The target was a putative Fis-like DNA-binding protein from Gammaproteobacteria.

Target sequence: MSTDGHLNPQLNRSGSSLTDGLEGDQRSTPIRRCVHSELRRYFDMLDGEEPSNLYRMVIRQAEDALLEAVMRECRGNQTRAANWLGISRGNLRNKLANLSKK

Starting nanobody, numbered sequentially along the chain: QVQLQESGGGLVQAGGSLRLSCAASGTTIAIYDMGWYRQAPGKERELVAGITRSRLIAYADSVKSRFTISRDNAKNTVYLQMNSLKPEDTAVYYCAAIGDNVRRKKYWGQGTQVTVSS

Structure prediction before any mutation:
Amino acid sequence: MSTDGHLNPQLNRSGSSLTDGLEGDQRSTPIRRCVHSELRRYFDMLDGEEPSNLYRMVIRQAEDALLEAVMRECRGNQTRAANWLGISRGNLRNKLANLSKK
Amino acid sequence: QVQLQESGGGLVQAGGSLRLSCAASGTTIAIYDMGWYRQAPGKERELVAGITRSRLIAYADSVKSRFTISRDNAKNTVYLQMNSLKPEDTAVYYCAAIGDNVRRKKYWGQGTQVTVSS
């Protein structure tokens, strides 16, 4: 009987906002929503357990996707990819070595 | 709907190892977060290890460093490698698939008994 006591209408902050029409939602971007959504499911699964190593787990996946996309566009040219990424070639080479260990 | 079948349980001496498998059918596990839970006599069912579809992994404190969860989406199977087993690990182990909807419905297997003798 009381399972319907909490209503979602007052919590509808992400849907039909002023951004649906002509201007996008400048504060909520697809990348931010993806991270939030994945973490919400992860925290729900924990059921009170504490996470560990969370920064590494999340950031590595985003980094891997970025590196894969940029390297594909650069057709494997590491110097060009490092320049596009705004990081040193040495830094990129280290990151790519970690990517290939998948 | 997804159906789950656990296997690999049994009787093992303390300090031993077991590998549990959870074979899924009816759909792909690629769209599910997956978990291993256990229930000992007189206790509530508890999370042992979880792995999201994005491969974020969680372990209960009591099993960290001893157990390893993994998933093989191509084989539609989730695994739990259990090393350095203790009598306190004795329980029925259940595989669960957690859906994507707002209700986060869980689909359970039948369970497999793990018994660790001292």

All structures and binding effects described here were inferred by computation, not observed in experiments.

Variant 1 introduced I51→L, S54→L, L56→F and Y59→P into CDR2 of the starting nanobody. Per the model, binding moved downward relative to the template, meaning the best design so far. Binder S54 had hydrogen-bonded to target E38 and, through a backbone contact, Q61, while binder L56 had rested against target Y42, M57 and V58. Leucine lacks serine's hydroxyl and proline constrains the backbone, but no reliable pose emerged to show which mutation mattered.

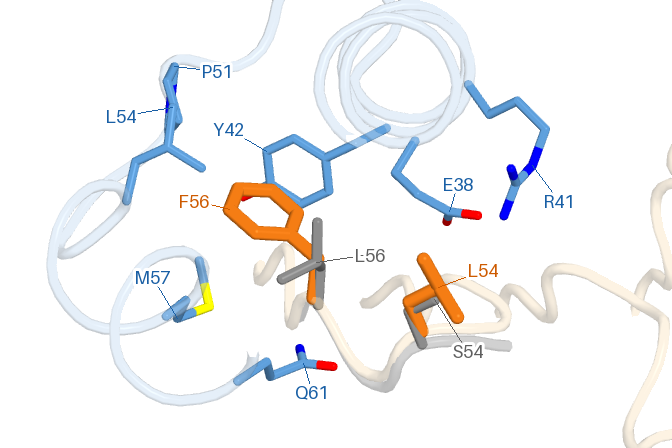
Binder L56→F and S54→L laid onto the template's pose near target E38, Y42, M57 and Q61, with old side chains gray, new ones orange and target residues blue. Here and below, any dashes link polar atoms that lie close in one sampled model; the text goes by what most predictions agree on, which may be fewer bonds.

Variant 2 paired R53→S with L56→F in CDR2. Its predicted affinity declined from the template's. Binder R53 had lain against target R41 despite their shared positive charge. Serine would remove that repulsion but also most of the contact surface. The placement of the variant was uncertain, so neither mutation could be judged alone.

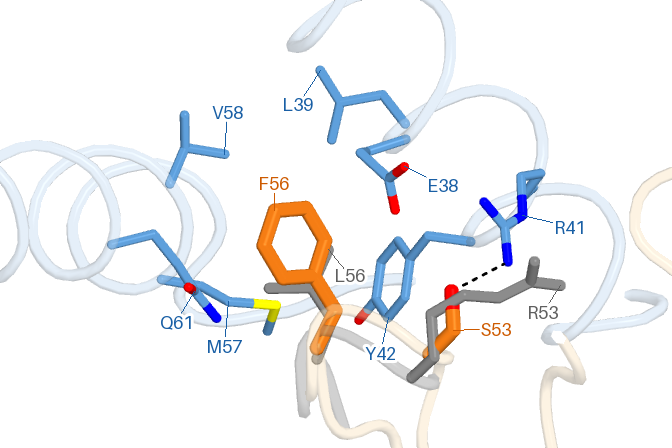
Binder L56→F and R53→S with target E38, R41, Y42, M57 and V58.

Variant 3 combined S54→A, L56→S, A58→V and Y59→H. Computationally, this binder compared very unfavorably with the template, and it found no dependable pose. Serine at 56 put a small polar group where leucine had covered a hydrophobic patch, a plausible cost. Valine also added bulk where binder A58 had already met target Y42 and L46.

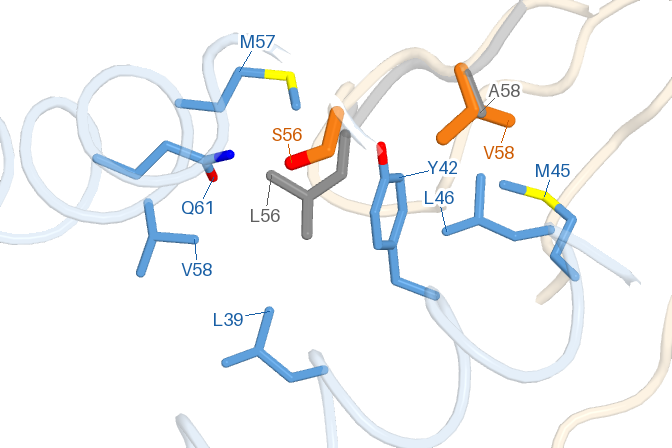
Binder L56→S and A58→V laid onto the template's pose near target Y42, L46, M57 and V58.

Variant 4 carried S54→Y and L56→Y, and modelled binding fell below the template's. Its new contacts could not be assigned with confidence. Two large rings may have crowded the space beside target E38 and Y42 that a serine and a leucine had occupied.

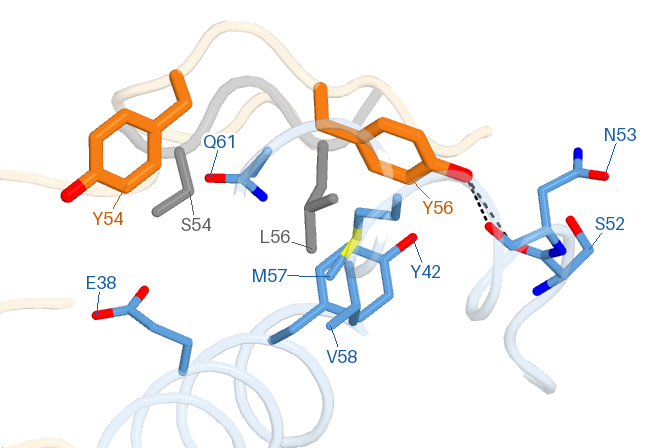
Binder L56→Y and S54→Y with target E38, Y42, M57 and Q61.

Variant 5 made D33→L in CDR1 and I51→D in CDR2. Predicted affinity dropped steeply, with no trustworthy pose. Binder D33 had formed a salt bridge with target R41, which leucine cannot do. Binder I51 had only grazed target M45, but this position usually faces the nanobody's core, where a charge could be disruptive.

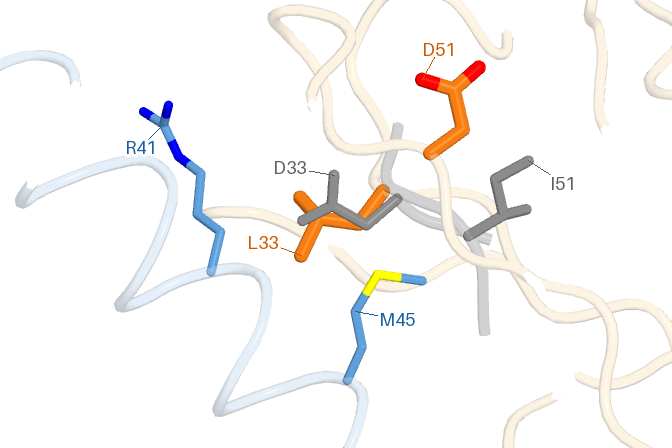
Binder D33→L and I51→D with target R41 and M45.

Variant 6 brought G50→Y and R53→W into CDR2. Computationally, it bound far less favorably than the template. Binder G50 had sat at the edge of target M45, and binder R53 against target R41. The model could not settle on a placement, perhaps because there was too little room for one or both rings.

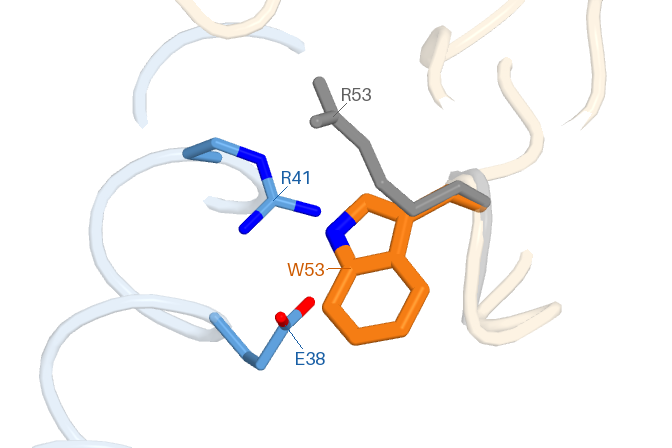
Binder R53→W laid onto the template's pose beside target E38 and R41.

Variant 7 joined S54→G to L56→F. Per the model, binding moved upward, and this variant became the template. Glycine gave up serine's hydrogen bonds, but the pose shifted and binder F56 reached target E38 and Q61 as well as Y42, M57 and V58. Binder framework residue Y37 gained a hydrogen bond to the backbone of target M45, while binder I57 lost its backbone hydrogen bond to target Y42.

Phenylalanine had also been present in variants 1 and 2, so it was not sufficient in every setting. A reasonable inference is that a small, flexible neighbor at 54 let the broad ring settle onto the hydrophobic patch.

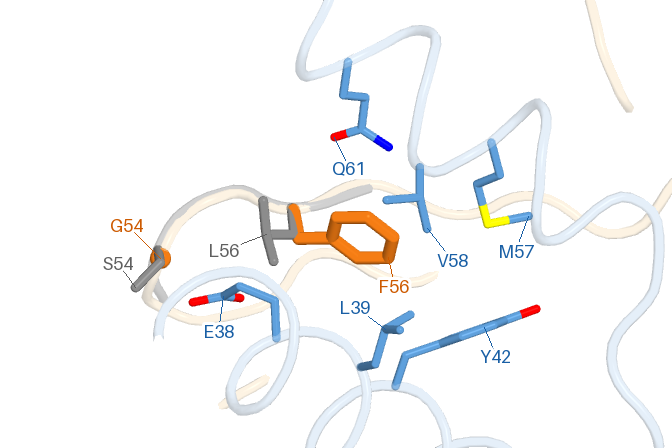
Binder L56→F and S54→G, with the old binder laid onto the new pose, among target E38, Y42, M57, V58 and Q61.

Variant 8 added D33→N and A58→G. Predicted affinity improved on the template's, and both mutations were carried forward. Binder N33 still lay against target R41 and M45, though without the salt bridge, and binder G58 had only faint contact with target Y42 and M57, which alanine had pressed against. Meanwhile binder F56 extended to target L39, and binder D100 in CDR3 came against target R41. Both mutated sites gave something up, so the benefit may have come from a better fit nearby.

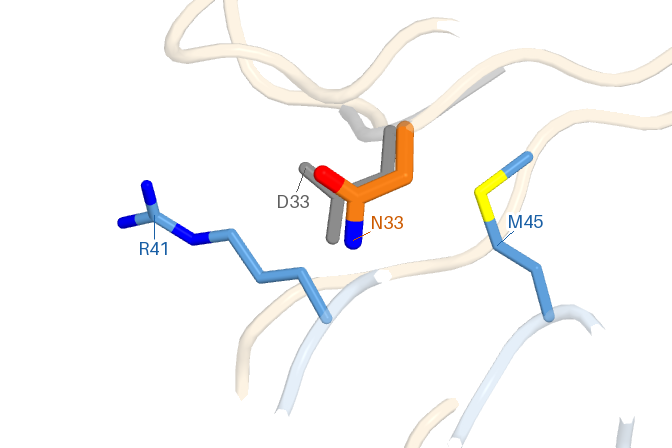
Binder D33→N with target R41 and M45.

Variant 9 tested T52→Q and I57→N in CDR2. The computed binding was much poorer than the template's, and the pose was unresolved. Binder T52 had hydrogen-bonded to target E38 while touching R41, and the longer glutamine may have overshot that spacing. Binder I57 had made a backbone hydrogen bond to target Q61, which a new side chain could have disturbed indirectly.

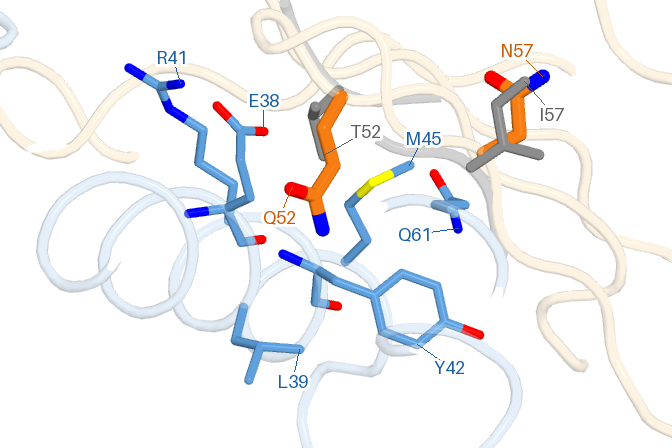
Binder T52→Q and I57→N laid onto the template's pose near target E38, R41, Y42 and Q61.

Variant 10 carried N33→Q and F56→N. Per the model, binding moved sharply downward, leaving no credible pose. Binder F56 had spanned target E38, L39, Y42, M57, V58 and Q61, a largely nonpolar surface that a small amide would cover poorly. That was a likely cost, although lengthening binder residue 33 beside target R41 and M45 may have contributed.

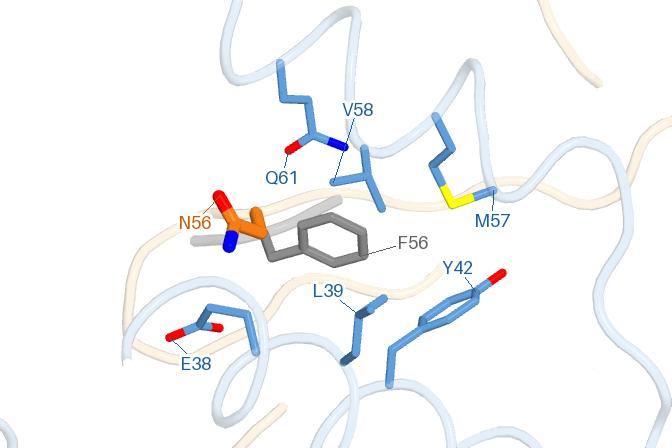
Binder F56→N laid onto the template's pose among target E38, L39, Y42, M57, V58 and Q61.

Variant 11 combined R53→Y with I57→G. Its predicted affinity fell far below the template's, and its position on the target was unclear. Tyrosine removed the positive charge facing target R41, with no evident reward. Glycine may also have loosened the binder backbone where it had bonded to target Q61.

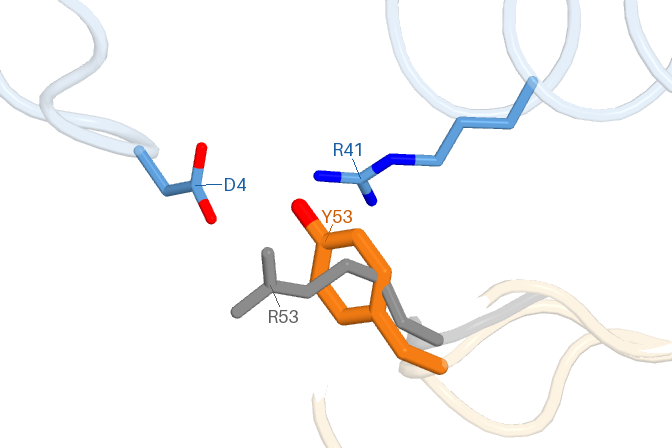
Binder R53→Y laid onto the template's pose with target D4 and R41.

Variant 12 introduced I51→W and R55→L in CDR2. Computationally, it bound less favorably than the template. Both sites stayed peripheral, binder residue 51 skimming target M45 and binder residue 55 skimming target E38 and Q61. Binder T52 gained contact with target Y42, while binder R53 no longer leaned on target R41. These small differences did not clearly explain the decline.

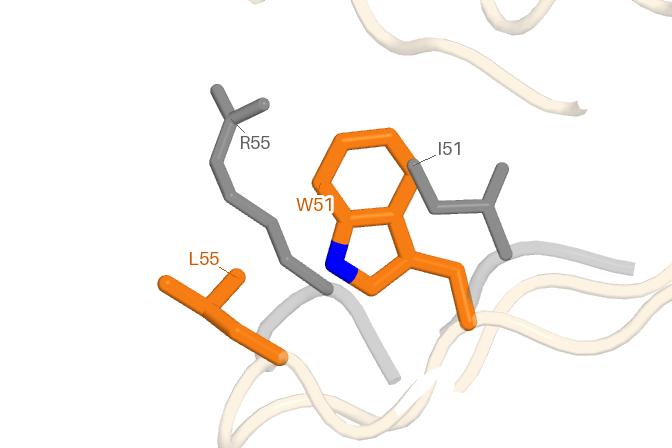
Binder R55→L and I51→W, with no target residue close enough to be drawn.

Variant 13 made A30→S and M34→D in CDR1, Y59→V in CDR2 and V102→P in CDR3. Modelled binding rose, and this became the template. Before and after, binder residues 30 and 102 had no persistent target contact, 34 only brushed target M45, and 59 only brushed target Y42 and M57. Binder K106 lost some packing against target D47. The contacts did not account for the gain, and no single mutation could be credited.

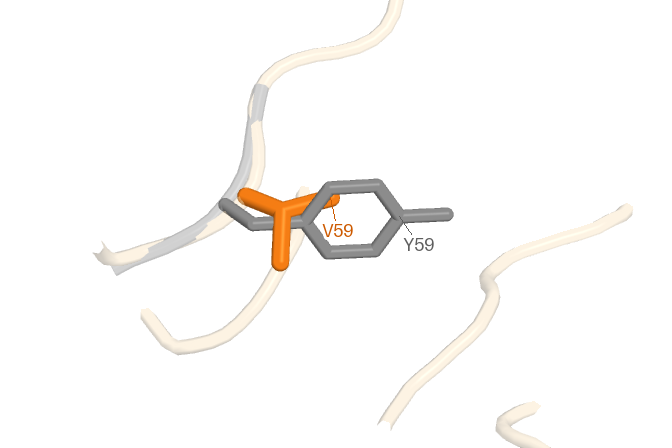
Binder Y59→V, with no target residue near enough to appear.

Variant 14 paired N33→I with D100→S. Predicted affinity showed a large decline from the template's, without a reliable pose. Binder D100 had formed a salt bridge with target R41, and binder N33 had nestled against target R41 and M45. The mutations left that arginine with neither the acid nor the amide beside it, which plausibly weakened this part of the interface.

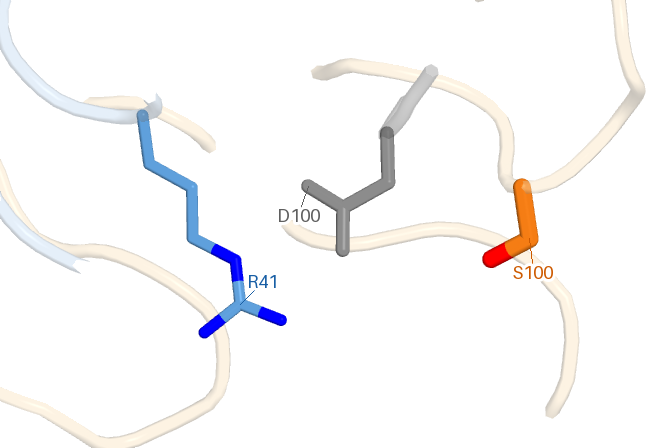
Binder D100→S laid onto the template's pose beside target R41.

Variant 15 carried R55→G and V59→Y. Computationally, it bound comparably to the template, which was retained. Binder residue 55 remained on the fringe of target E38 and Q61, and binder residue 59 on the fringe of target Y42 and M57. Unless the mutations offset each other, neither side chain mattered much, suggesting that valine at 59 had not driven the gain in variant 13.

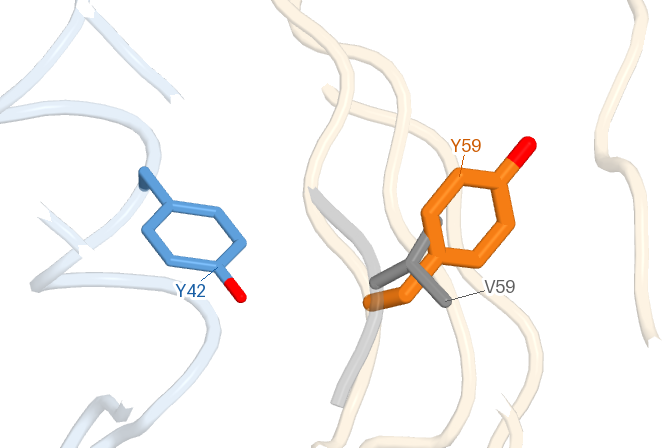
Binder V59→Y with target Y42.

Variant 16 restored starting residues through D34→M, G54→S, F56→L and G58→A. Per the model, binding moved far downward. Binder S54 recovered its hydrogen bonds to target E38 and Q61, and binder A58 met target Y42 again, but binder L56 covered only target Y42, M57 and V58. The pose shifted, and binder Y37 lost its bond to the backbone of target M45. The recovered polar contacts apparently could not replace the fit built around phenylalanine and the glycines.

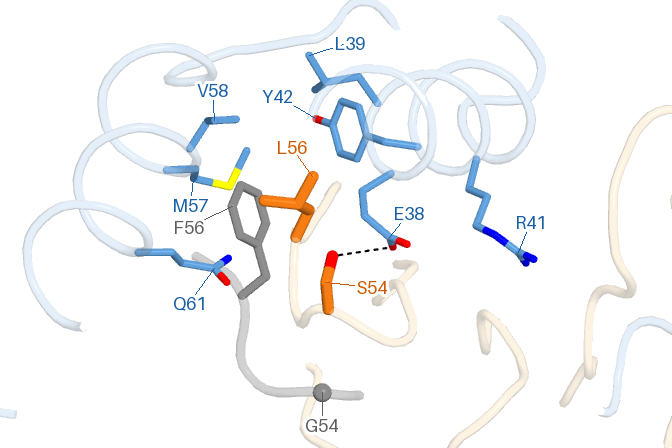
Binder F56→L and G54→S among target E38, L39, Y42, M57, V58 and Q61.

Variant 17 tested G50→D and R53→L. Predicted affinity was much lower than the template's, and the model gave no firm placement. Aspartate put a charge where glycine had bordered the hydrophobic target M45, which may have outweighed any relief from removing the binder's positive charge near target R41. Every replacement of binder R53 had accompanied a decline, but always alongside another mutation.

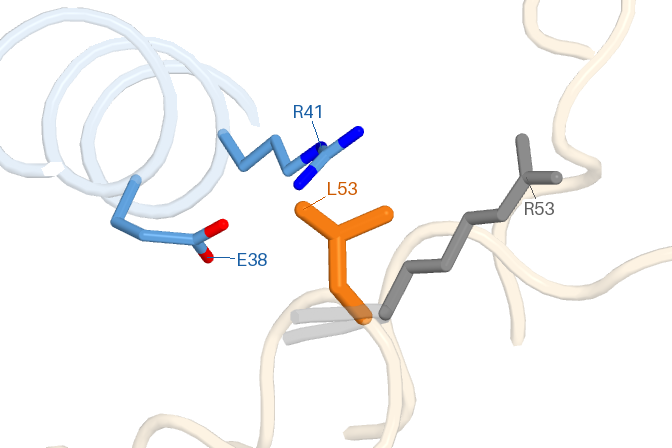
Binder R53→L laid onto the template's pose near target E38 and R41.

Variant 18 combined G35→T, R55→L, F56→M and D100→H. Computationally, it compared very unfavorably with the template. Binder T35 made closer contact with target M45 than glycine had, and binder residue 55 stayed marginal. However, binder M56 reached only target Y42, M57 and V58, and binder H100 lost the salt bridge and most contact with target R41. The pose shifted, again breaking the hydrogen bond from binder Y37. Losing the ring, the acid or both probably outweighed the added packing.

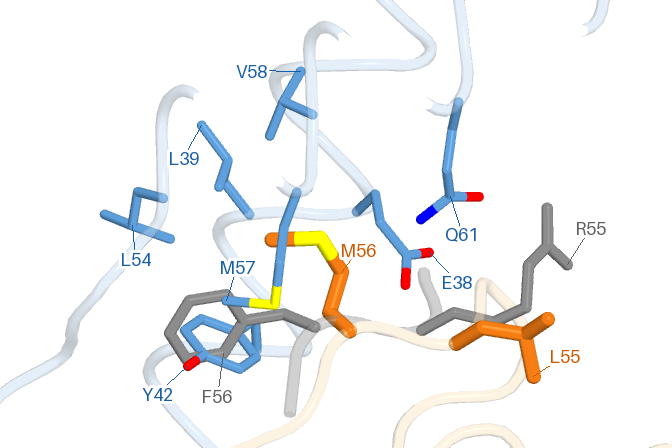
Binder F56→M and R55→L, with the old binder laid onto the new pose, near target E38, Y42, M57, V58 and Q61.

Variant 19 made I51→M and G54→L. Modelled binding dropped far below the template's, with no convincing pose. Binder I51 had hardly touched target M45, and binder G54 had lain lightly beside target E38 and R41. As in variants 1 and 4, a large side chain at 54 accompanied a decline, consistent with limited room there, though the mutation at 51 could have shared responsibility.

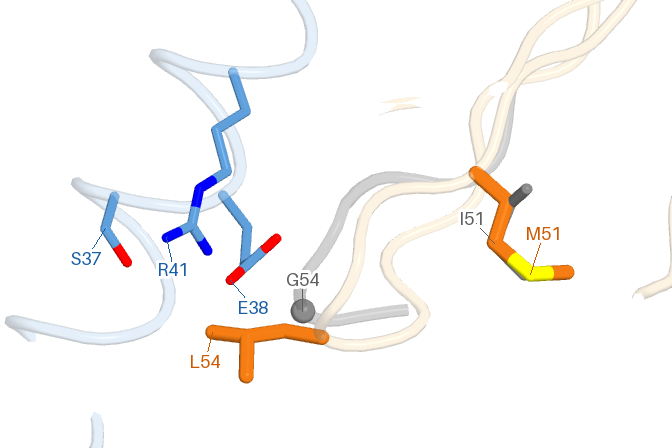
Binder G54→L and I51→M laid onto the template's pose near target S37, E38 and R41.

The best design overall was variant 13, carrying A30→S, D33→N, M34→D, S54→G, L56→F, A58→G, Y59→V and V102→P. It was predicted to bind far better than the starting nanobody, with moderate confidence in its modelled interface.

Its sequence: QVQLQESGGGLVQAGGSLRLSCAASGTTISIYNDGWYRQAPGKERELVAGITRGRFIGVADSVKSRFTISRDNAKNTVYLQMNSLKPEDTAVYYCAAIGDNPRRKKYWGQGTQVTVSS

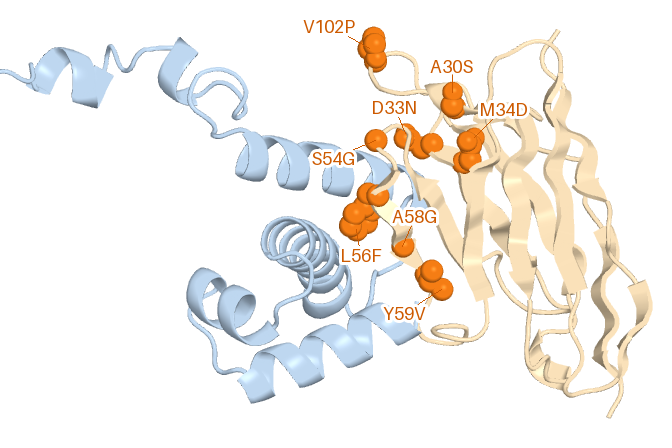
The whole final complex, with the target pale blue, the binder pale orange and side chains that differ from the start shown as orange spheres.

Taken together, the predictions favored phenylalanine at binder position 56, lying across the helical patch of target L39, Y42, M57 and V58 and reaching E38 and Q61, with glycines at binder positions 54 and 58. Around target R41 they favored compact polar residues at binder positions 33 and 52 and an acid at 100, with binder T52 also hydrogen-bonding to target E38. Hydrophobic binder residues L47 and I98 covered target M45, with L47 also reaching target Y42 and L46, and binder Y37 bonded to the M45 backbone. In CDR3, binder R104 and K106 formed salt bridges with target D44 and D47, respectively, although neither was varied.

The predictions disfavored variants with polar or nonaromatic replacements for binder F56, bulk at 50 or 54, a charge at 50 or 51, or loss of the acid at 100. Changes at binder I51, R53 and I57 also accompanied declines, even where a like charge was removed, whereas positions 55 and 59 appeared more tolerant. Because mutations always came in groups, these preferences were better supported as combinations than as rules for single residues.